This notebook follows an antibody Fv, a paired heavy and light variable domain, against a JAB domain-containing protein from Actinomycetota. Nothing here has been tested at the bench: every structure and every outcome comes from a prediction model, so whether any mutant really binds is unknown.

The target sequence: MVVIPAEVRAQLVAHSEREAPNEACGLVLFREDRAQRYEPGRNAASSPYRFELEFDDPEIWFAEDDGYELAVFHSHVSAPARPSRTDVENIGLWEGKPYLVYSIHRDDLAAFRIEDGRIEELPVTR

The starting design, heavy chain then light chain: VH: QVQLQESGPGLVAPSQSLSITCTVSGFSLTNFHVNWVRQPPGKGLEWLGMILIAGTTYYNSALKSRLSISKDNSKSQVFLKMNSLHTDDTARYYCARANPFIIRYWGQGTTVTVSS VL: DIVLTQSPASLSASVGETVTITCRASGNLSNKLAWYQQKQGKSPQLLVYYASYLLDGVPSRFSGSGSGTQYSLKINSLQPDDFGSYYCQHYTSTSSTFGGGTKLEIK

Predicted complex (target, then binder):
């Protein structure tokens, strides 16, 4: 279960709409299953079908030393709020971490944990 | 405080196997990847491989056939095994924690000498 | 497979001098390059990540620069504590590689 406060959700949505038709991506910083901050990233892939996450300030990658858990976020324009086969196949460093997807057309935000090619949905509350 | 500590055999004969244990504290192996790096005396650093949070492993392609990395999250331990040792495998062996792939914290290393 | 070539392999310098160490890559690193310092008998220590970002606590006389296939570490006004070996490293989600190292010695 993860808690996504309305102000964090609004930031995810705004970033997703700005980047469309490309996938937006970024990091959500959690403490104790509650989102504290959204850090918008740059999609270095510049693609509507996949993302490659980069930041202007890569110090964000050390946030876990300050007690945060990092969760990856990316958007879909029309696809469901669910990791695609490509996302699962390219899971890489996000395996076992919370994984968030927002679908613009469905206005739907969902959270997952992906391990060994298996997707577990995590309940999202406000 | 993040700490990693390697423990190995010290002296091993050629053709035998090497086993090194990395014991970690101050963080969970469920949250961070761990790398193995070695350094022969007077020489540079050589990346050996890594184990990801979920247990997926990647190896230096030149050494892959002889290497195995595993872990036990409940014991906070990462294991390196290297088979078919040569005298050229004499080195200081390090385990190191990355964020997520930038190596940040290093153990002090353990010296392994391969000699008859 | 990416190959990193550091130069020079060794360097003699005096306290107070400015030195530059280079790391050349066989392919584009997309700035996923780190610099490490290793003092005699000690473990390596991270100095620079993402080509140009200084780790908190590292003295500002260290700086990293470069892009693509060419990267540099610059040390202004060398201090006695700066002598040792320096390594560049390319890191990815599936692999890592180190340069051959540069030994910085007191003249």
């Amino acid at each position: 279960m993860v808690v996504i406060p309305a102000e964090v959700r609004a930031q995810l949505v705004a970033h997703s709409e700005r980047e469309a038709p490309n996938e937006a991506c970024g990091l959500v910083l959690f403490r104790e299953d509650r989102a504290q901050r959204y850090e918008p990233g740059r999609n270095a892939a510049s693609s509507p079908y996949r993302f490659e996450l980069e930041f202007d300030d890569p110090e964000i990658w050390f946030a876990e030393d300050d007690g945060y858990e990092l969760a990856v976020f990316h958007s879909h324009v029309s696809a469901p709020a669910r990791p695609s086969r490509t996302d699962v196949e390219n899971i890489g460093l996000w395996e076992g971490k919370p994984y968030l997807v927002y679908s613009i057309h469905r206005d739907d935000l969902a959270a997952f944990r992906i391990e060994d090619g298996r997707i577990e949905e995590l309940p999202v509350t406000r | 405080q993040v700490q990693l500590q390697e423990s190995g055999p010290g002296l091993v004969a050629p053709s035998q196997s090497l086993s090194i244990t990395c014991t970690v504290s101050g963080f969970s192996l469920t949250n961070f990847h761990v790398n193995w790096v070695r350094q022969p005396p007077g020489k540079g650093l050589e990346w050996l491989g890594m184990i990801l949070i979920a247990g997926t492993t990647y190896y230096n392609s030149a050494l892959k056939s002889r290497l195995s990395i595993s872990k036990d999250n409940s014991k906070s331990q990462v294991f390196l095994k290297m088979n078919s040792l040569h005298t050229d495998d004499t080195a200081r062996y390090y385990c190191a924690r990355a964020n997520p792939f930038i190596i940040r914290y290093w153990g002090q290393g353990t010296t392994v000498t391969v000699s008859s | 497979d990416i190959v990193l070539t550091q130069s020079p392999a060794s360097l003699s310098a005096s306290v107070g001098e400015t030195v530059t160490i280079t790391c050349r890559a066989s392919g584009n690193l997309s700035n996923k390059l780190a610099w490490y310092q290793q003092k005699q008998g000690k473990s390596p220590q991270l100095l620079v990540y993402y080509a140009s970002y200084l780790l908190d606590g590292v003295p500002s006389r260290f700086s990293g620069s470069g892009s693509g296939t060419q990267y540099s570490l610059k040390i202004n006004s060398l201090q006695p504590d700066d002598f040792g070996s320096y390594y560049c490293q390319h890191y990815t989600s599936t692999s890592s590689t180190f340069g051959g190292g540069t030994k910085l010695e007191i003249k």

Numbering runs sequentially along each chain; H: and L: mark the binder's chains, and residues without a prefix belong to the target. The modelled Fv sits over a helix carrying P58, E59, W61, F62, E64 and D65, and beside a loop running from G92 to K97. The third heavy-chain loop (CDR-H3) covers the helix: H:P100 rests on W61, H:I102 and H:R104 on F62, and H:R97 forms a salt bridge with D65. H:H33 and H:F101 touch L93, while H:I53, H:A54 and H:T56 reach K97 and E95. The light chain covers P58 and F62 with L:L46, L:Y49, L:Y50 and L:Y53. L:D56 lies close to E59, acid facing acid.

The starting design is the first reference. Each mutant is compared with the current reference and replaces it only if favored.

### Trial 1: H:58

The swap is Y to R at position H:58, in CDR-H2. The tyrosine has no steady contact with the target. The mutant is favored by the calculation and becomes the reference. H:R58 lightly meets E95, and nearby H:I53 now also touches G96. Positive charge near an acid is a plausible reason, though the contact is slim.

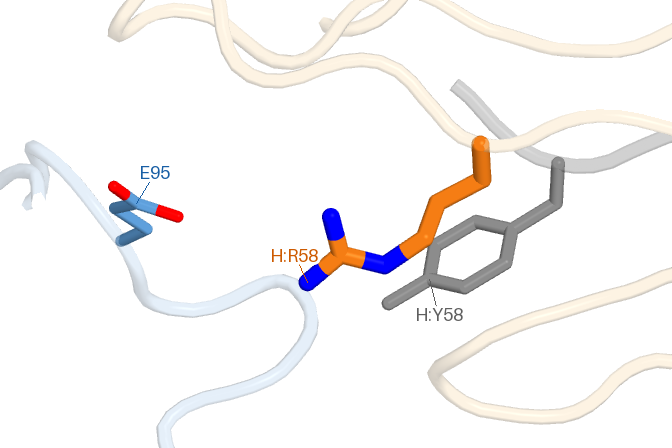
H:Y58R, with the old side chain in gray, the new one in orange and the target's E95 in blue. These views use one predicted model apiece and draw its polar contacts as dashes; some don't hold up in repeat predictions, and the text doesn't count them.

### Trial 2: H:100

The swap is P to H at position H:100, in CDR-H3, where the proline rests on W61. The calculation strongly favors this mutant, and it takes over as the reference. H:H100 touches W61, L93 and W94, while a hydrogen bond from the backbone of H:N31 to K97 disappears. The likely gain is an aromatic ring that suits the two tryptophans better than proline does.

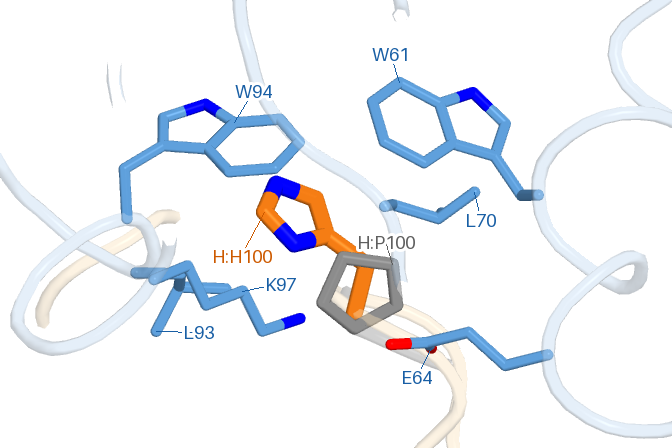
H:P100H near the target's W61, E64, L70, L93, W94 and K97.

### Trial 3: H:33, H:104 and L:55

Three swaps come together: H to F at H:33, R to H at H:104 and L to F at L:55. H:H33 touches L93 and its side chain hydrogen-bonds to that residue's backbone; H:R104 lies on F62 and forms a salt bridge with D65; L:L55 touches F62. The mutant is strongly disfavored, so the reference stays. H:F33 keeps L93 but not the hydrogen bond, H:H104 only grazes F62 and D65, and L:F55 still meets F62. The lost polar partnerships probably matter, but the shares cannot be separated.

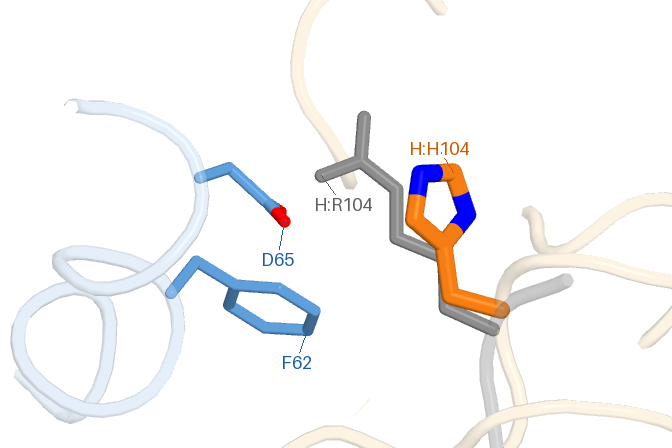
H:R104H beside the target's F62 and D65.

### Trial 4: H:52, H:53 and L:50

This mutant combines L to K at H:52, I to Q at H:53 and Y to H at L:50. H:L52 touches L93, H:I53 covers G96 and K97, and L:Y50 contacts P58 and hydrogen-bonds to E54. The result is strongly disfavored, and the reference is kept. H:K52 still touches L93 and L:H50 still touches P58, but H:Q53 has only loose contact with E95, G96 and K97. New hydrogen bonds to E64 and D65 do not rescue the prediction. Polar groups replacing greasy ones may be the cost; no single swap can be blamed.

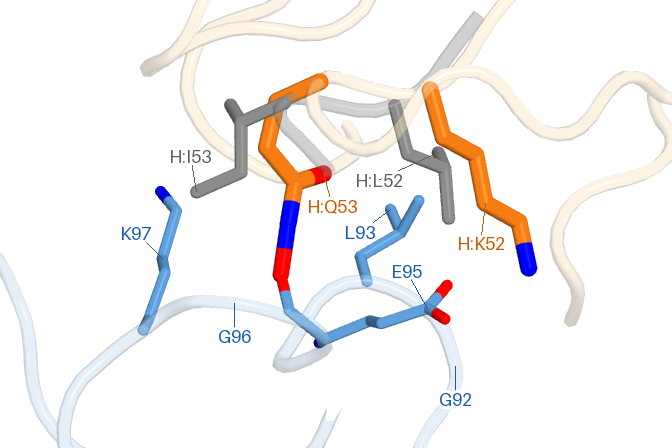
H:I53Q and H:L52K around the target's G92, L93, E95, G96 and K97.

### Trial 5: H:58, L:49 and L:55

Here the swaps are R to N at H:58, Y to N at L:49 and L to G at L:55. H:R58 has no steady contact in the reference model, L:Y49 covers P58, E59 and F62, and L:L55 touches F62. The mutant is disfavored, and the reference stands. L:N49 keeps only faint contact with P58 and F62, and L:G55 has none. Lost light-chain cover over F62 is a reasonable suspect, though the H:58 swap could contribute.

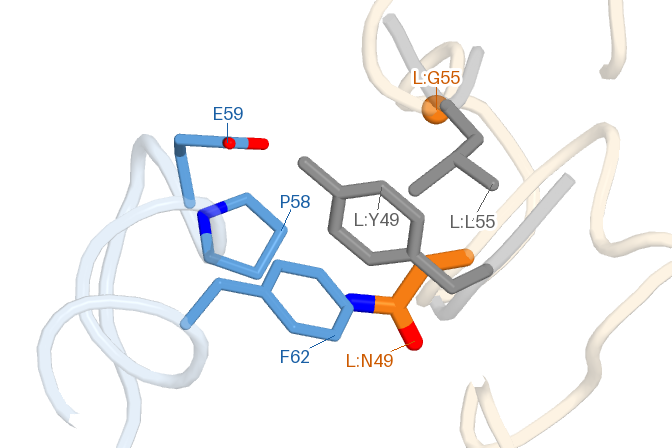
L:Y49N and L:L55G near the target's P58, E59 and F62.

### Trial 6: L:53

The swap is Y to F at position L:53, in CDR-L2. The tyrosine touches P58, and its side chain hydrogen-bonds to the backbone of D56. The calculation is indifferent, so the reference does not change. L:F53 loses the hydrogen bond but stays on P58, which suggests that the ring does most of the useful work here.

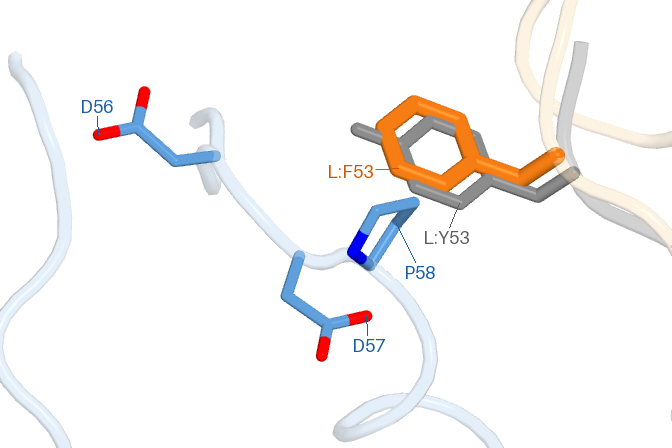
L:Y53F near the target's D56, D57 and P58.

### Trial 7: L:56

The swap is D to E at position L:56, where the aspartate sits near E59 with the same negative charge. The mutant is neither favored nor disfavored, and the reference remains. L:E56 also sits near E59. One acid has replaced another, so the charge clash is simply preserved.

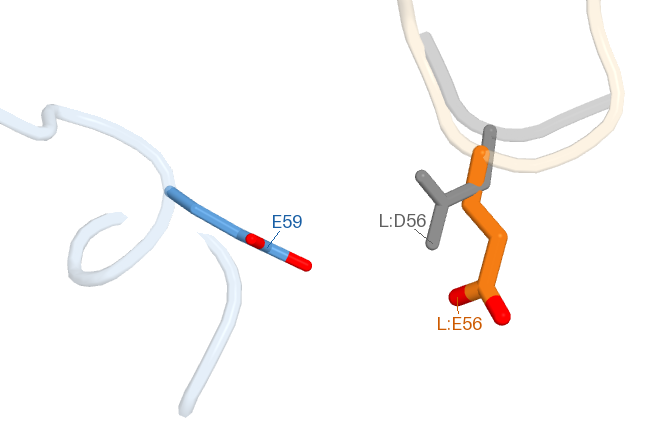
L:D56E beside the target's E59.

### Trial 8: H:53

The swap is I to S at position H:53, where isoleucine covers G96 and K97. The prediction hardly moves, and the reference is retained. H:S53 makes only light contact with E95 and K97. Meanwhile the H:N31 backbone regains its hydrogen bond to K97 and L:Y50 reaches W61, which may offset the smaller side chain.

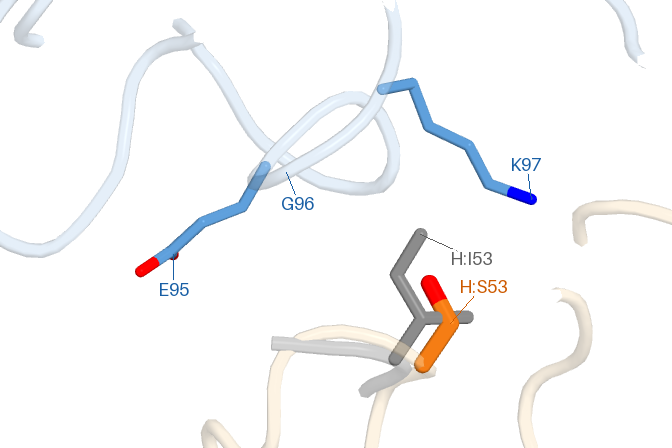
H:I53S near the target's E95, G96 and K97.

### Trial 9: H:102, L:49 and L:53

The swaps are I to K at H:102, Y to V at L:49 and Y to F at L:53. H:I102 touches F62, L:Y49 covers P58, E59 and F62, and L:Y53 has its P58 contact and its hydrogen bond to the D56 backbone. The mutant is strongly disfavored and the reference holds. H:K102 still touches F62, L:V49 loses E59, and L:F53 spreads across D57, P58 and E59. Since the L:53 swap alone is neutral, suspicion falls on the other two, perhaps most on a charged lysine against greasy F62.

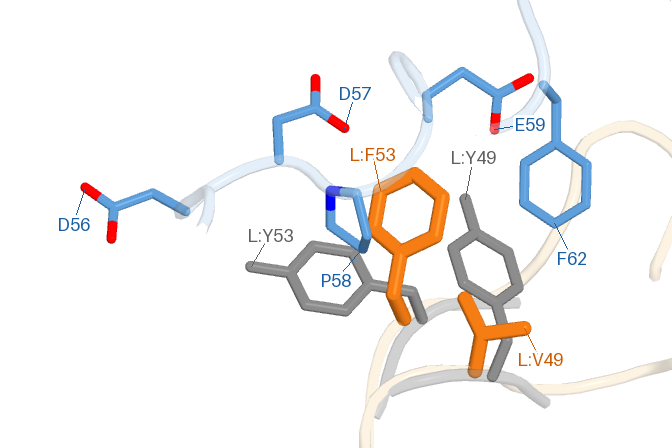
L:Y53F and L:Y49V around the target's D56, D57, P58, E59 and F62.

### Trial 10: H:53, L:53 and L:92

The swaps are I to V at H:53, Y to F at L:53 and T to G at L:92. H:I53 covers G96 and K97, L:Y53 has the contacts described before, and L:T92 has no steady contact. This mutant is favored and becomes the reference, carrying all three swaps. H:V53 keeps G96 and K97, L:F53 keeps P58, and L:G92 touches nothing steadily. H:Y105 gains a hydrogen bond to D65, but the contacts do not show which swap, if any one, earns the improvement.

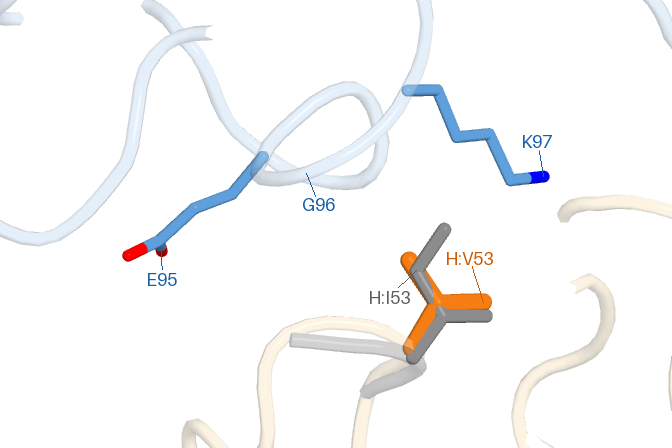
H:I53V near the target's E95, G96 and K97.

### Trial 11: L:56

The swap is D to Y at position L:56, again replacing the acid near E59. The calculation sees no real difference, so the reference stays. L:Y56 has no steady contact. Removing the like charge brings no visible benefit, perhaps because the new ring finds no partner.

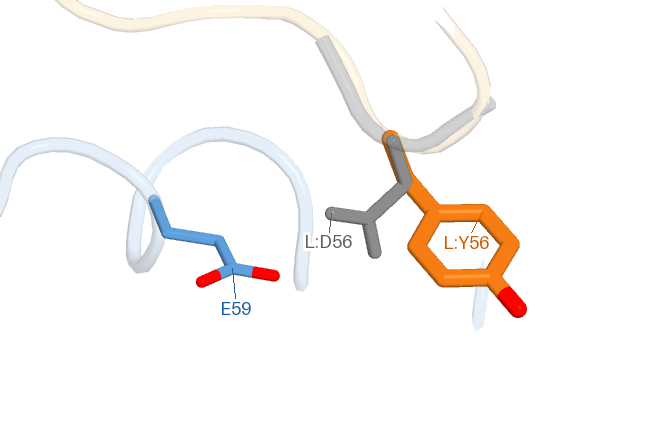
L:D56Y beside the target's E59.

### Trial 12: H:33

The swap is H to Y at position H:33. The histidine touches L93 and hydrogen-bonds to its backbone. The mutant is disfavored, leaving the reference in place. H:Y33 keeps both interactions and adds K97, so the contacts do not explain the loss; the larger side chain may fit less comfortably.

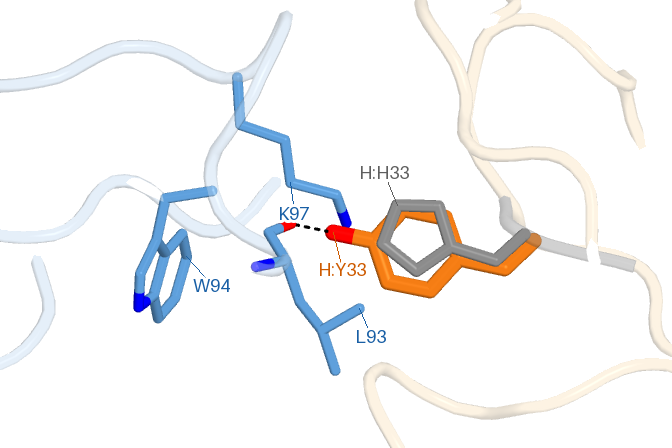
H:H33Y near the target's L93, W94 and K97.

### Trial 13: L:49

The swap is Y to L at position L:49, where tyrosine covers P58, E59 and F62. The outcome is level with the reference, which is kept. L:L49 still covers P58 and F62 but leaves E59. H:F101 loses L93, while H:N99 gains a hydrogen bond to the W61 backbone. A greasy side chain seems able to stand in for the ring.

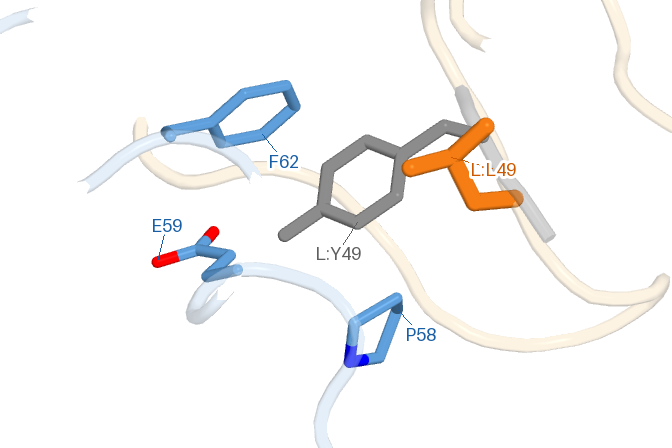
L:Y49L near the target's P58, E59 and F62.

### Trial 14: H:33, H:50 and L:32

The swaps are H to E at H:33, M to V at H:50 and K to H at L:32. H:H33 and H:M50 both touch L93, the former with its hydrogen bond, while L:K32 has no steady contact. The mutant is strongly disfavored, and the reference survives. H:E33 and H:V50 both lose the target, and L:H32 only brushes E54. Losing the grip on L93 is the likely problem, with the shares unresolved.

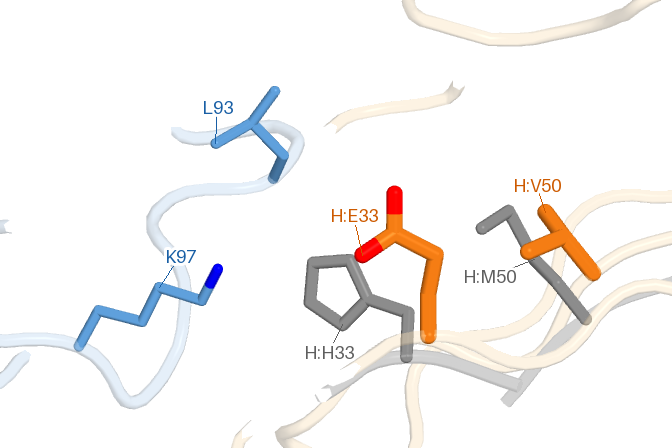
H:H33E and H:M50V near the target's L93 and K97.

### Trial 15: L:93

The swap is S to V at position L:93, in CDR-L3, where serine makes marginal contact with L93. The prediction is essentially unchanged, as is the reference. L:V93 has no steady contact, and H:Y105 loses its hydrogen bond to D65. The position appears too peripheral to matter much.

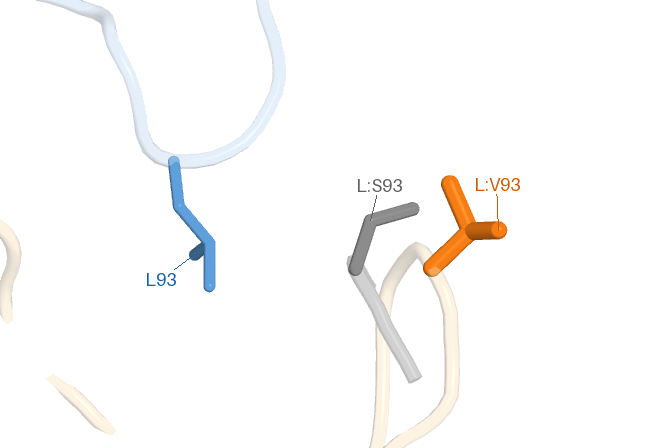
L:S93V near the target's L93.

### Trial 16: L:56

The swap is D to T at position L:56, once more beside E59. The mutant scores as an equal, and the reference carries on. L:T56 replaces the like charge with a hydrogen bond to E59, yet this apparent improvement in chemistry brings no predicted gain.

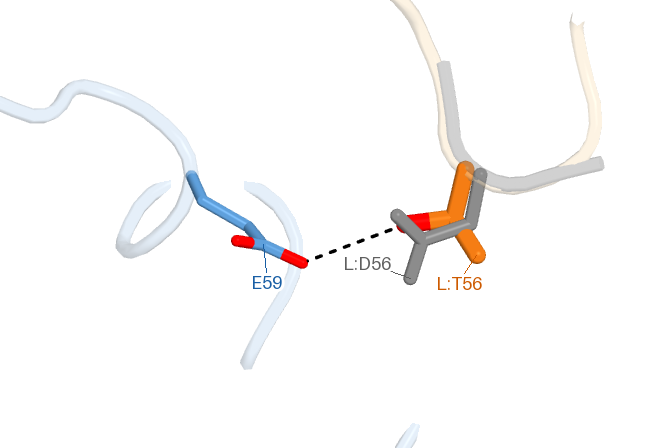
L:D56T beside the target's E59.

### Trial 17: L:50

The swap is Y to F at position L:50, where tyrosine touches P58. The calculation neither favors nor disfavors it, and the reference stays. L:F50 holds P58 and adds W61. The aromatic ring is retained, so little of substance may have changed.

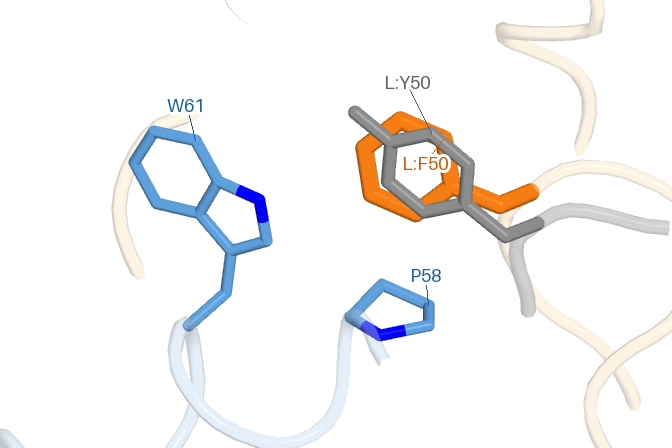
L:Y50F near the target's P58 and W61.

### The best design

The best design is the mutant from trial 10. It carries H:Y58R, H:P100H, H:I53V, L:Y53F and L:T92G, and is strongly favored over the starting design by the calculation.

Its sequence, heavy chain then light chain: VH: QVQLQESGPGLVAPSQSLSITCTVSGFSLTNFHVNWVRQPPGKGLEWLGMILVAGTTRYNSALKSRLSISKDNSKSQVFLKMNSLHTDDTARYYCARANHFIIRYWGQGTTVTVSS VL: DIVLTQSPASLSASVGETVTITCRASGNLSNKLAWYQQKQGKSPQLLVYYASFLLDGVPSRFSGSGSGTQYSLKINSLQPDDFGSYYCQHYGSTSSTFGGGTKLEIK

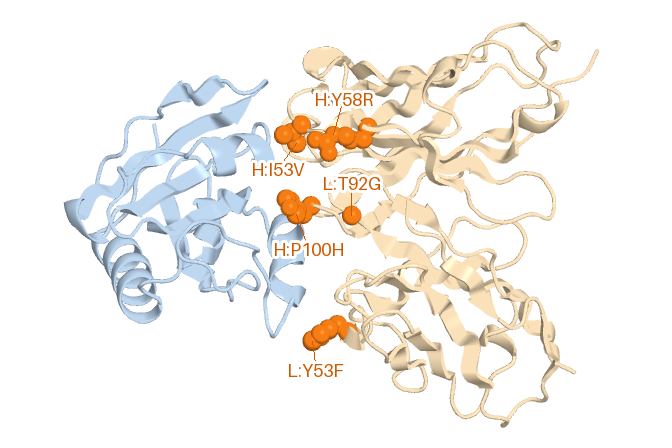
The whole complex, target in pale blue and binder in pale orange, with side chains that differ from the start as orange spheres.

### What this target wants from a binder

The predictions favor a binder that covers the helix from P58 to D65 and grips the neighboring loop around L93. The clearest single lesson is at H:100, where histidine, touching W61, L93 and W94, is strongly preferred to proline. At H:33, keep histidine: tyrosine is disfavored alone, and phenylalanine and glutamate appear only in disfavored combinations.

Around F62, greasy or aromatic cover looks sensible. L:49 tolerates leucine, while asparagine and valine there occur only in losing groups, so their own effects remain uncertain. Keeping H:I102, H:R104 and L:L55 is prudent for the same reason. H:R97 and H:R104 offer positive charge to D65, and arginine at H:58, near E95, is favored over tyrosine.

Some places are forgiving. L:50 and L:53 accept phenylalanine for tyrosine, and L:56 accepts acidic, polar or aromatic residues without predicted gain. H:53 tolerates serine, and valine there belongs to a favored group. What to avoid, with the doubt that combined swaps leave, is lysine at H:52 or H:102, and any change that loosens the hold on L93.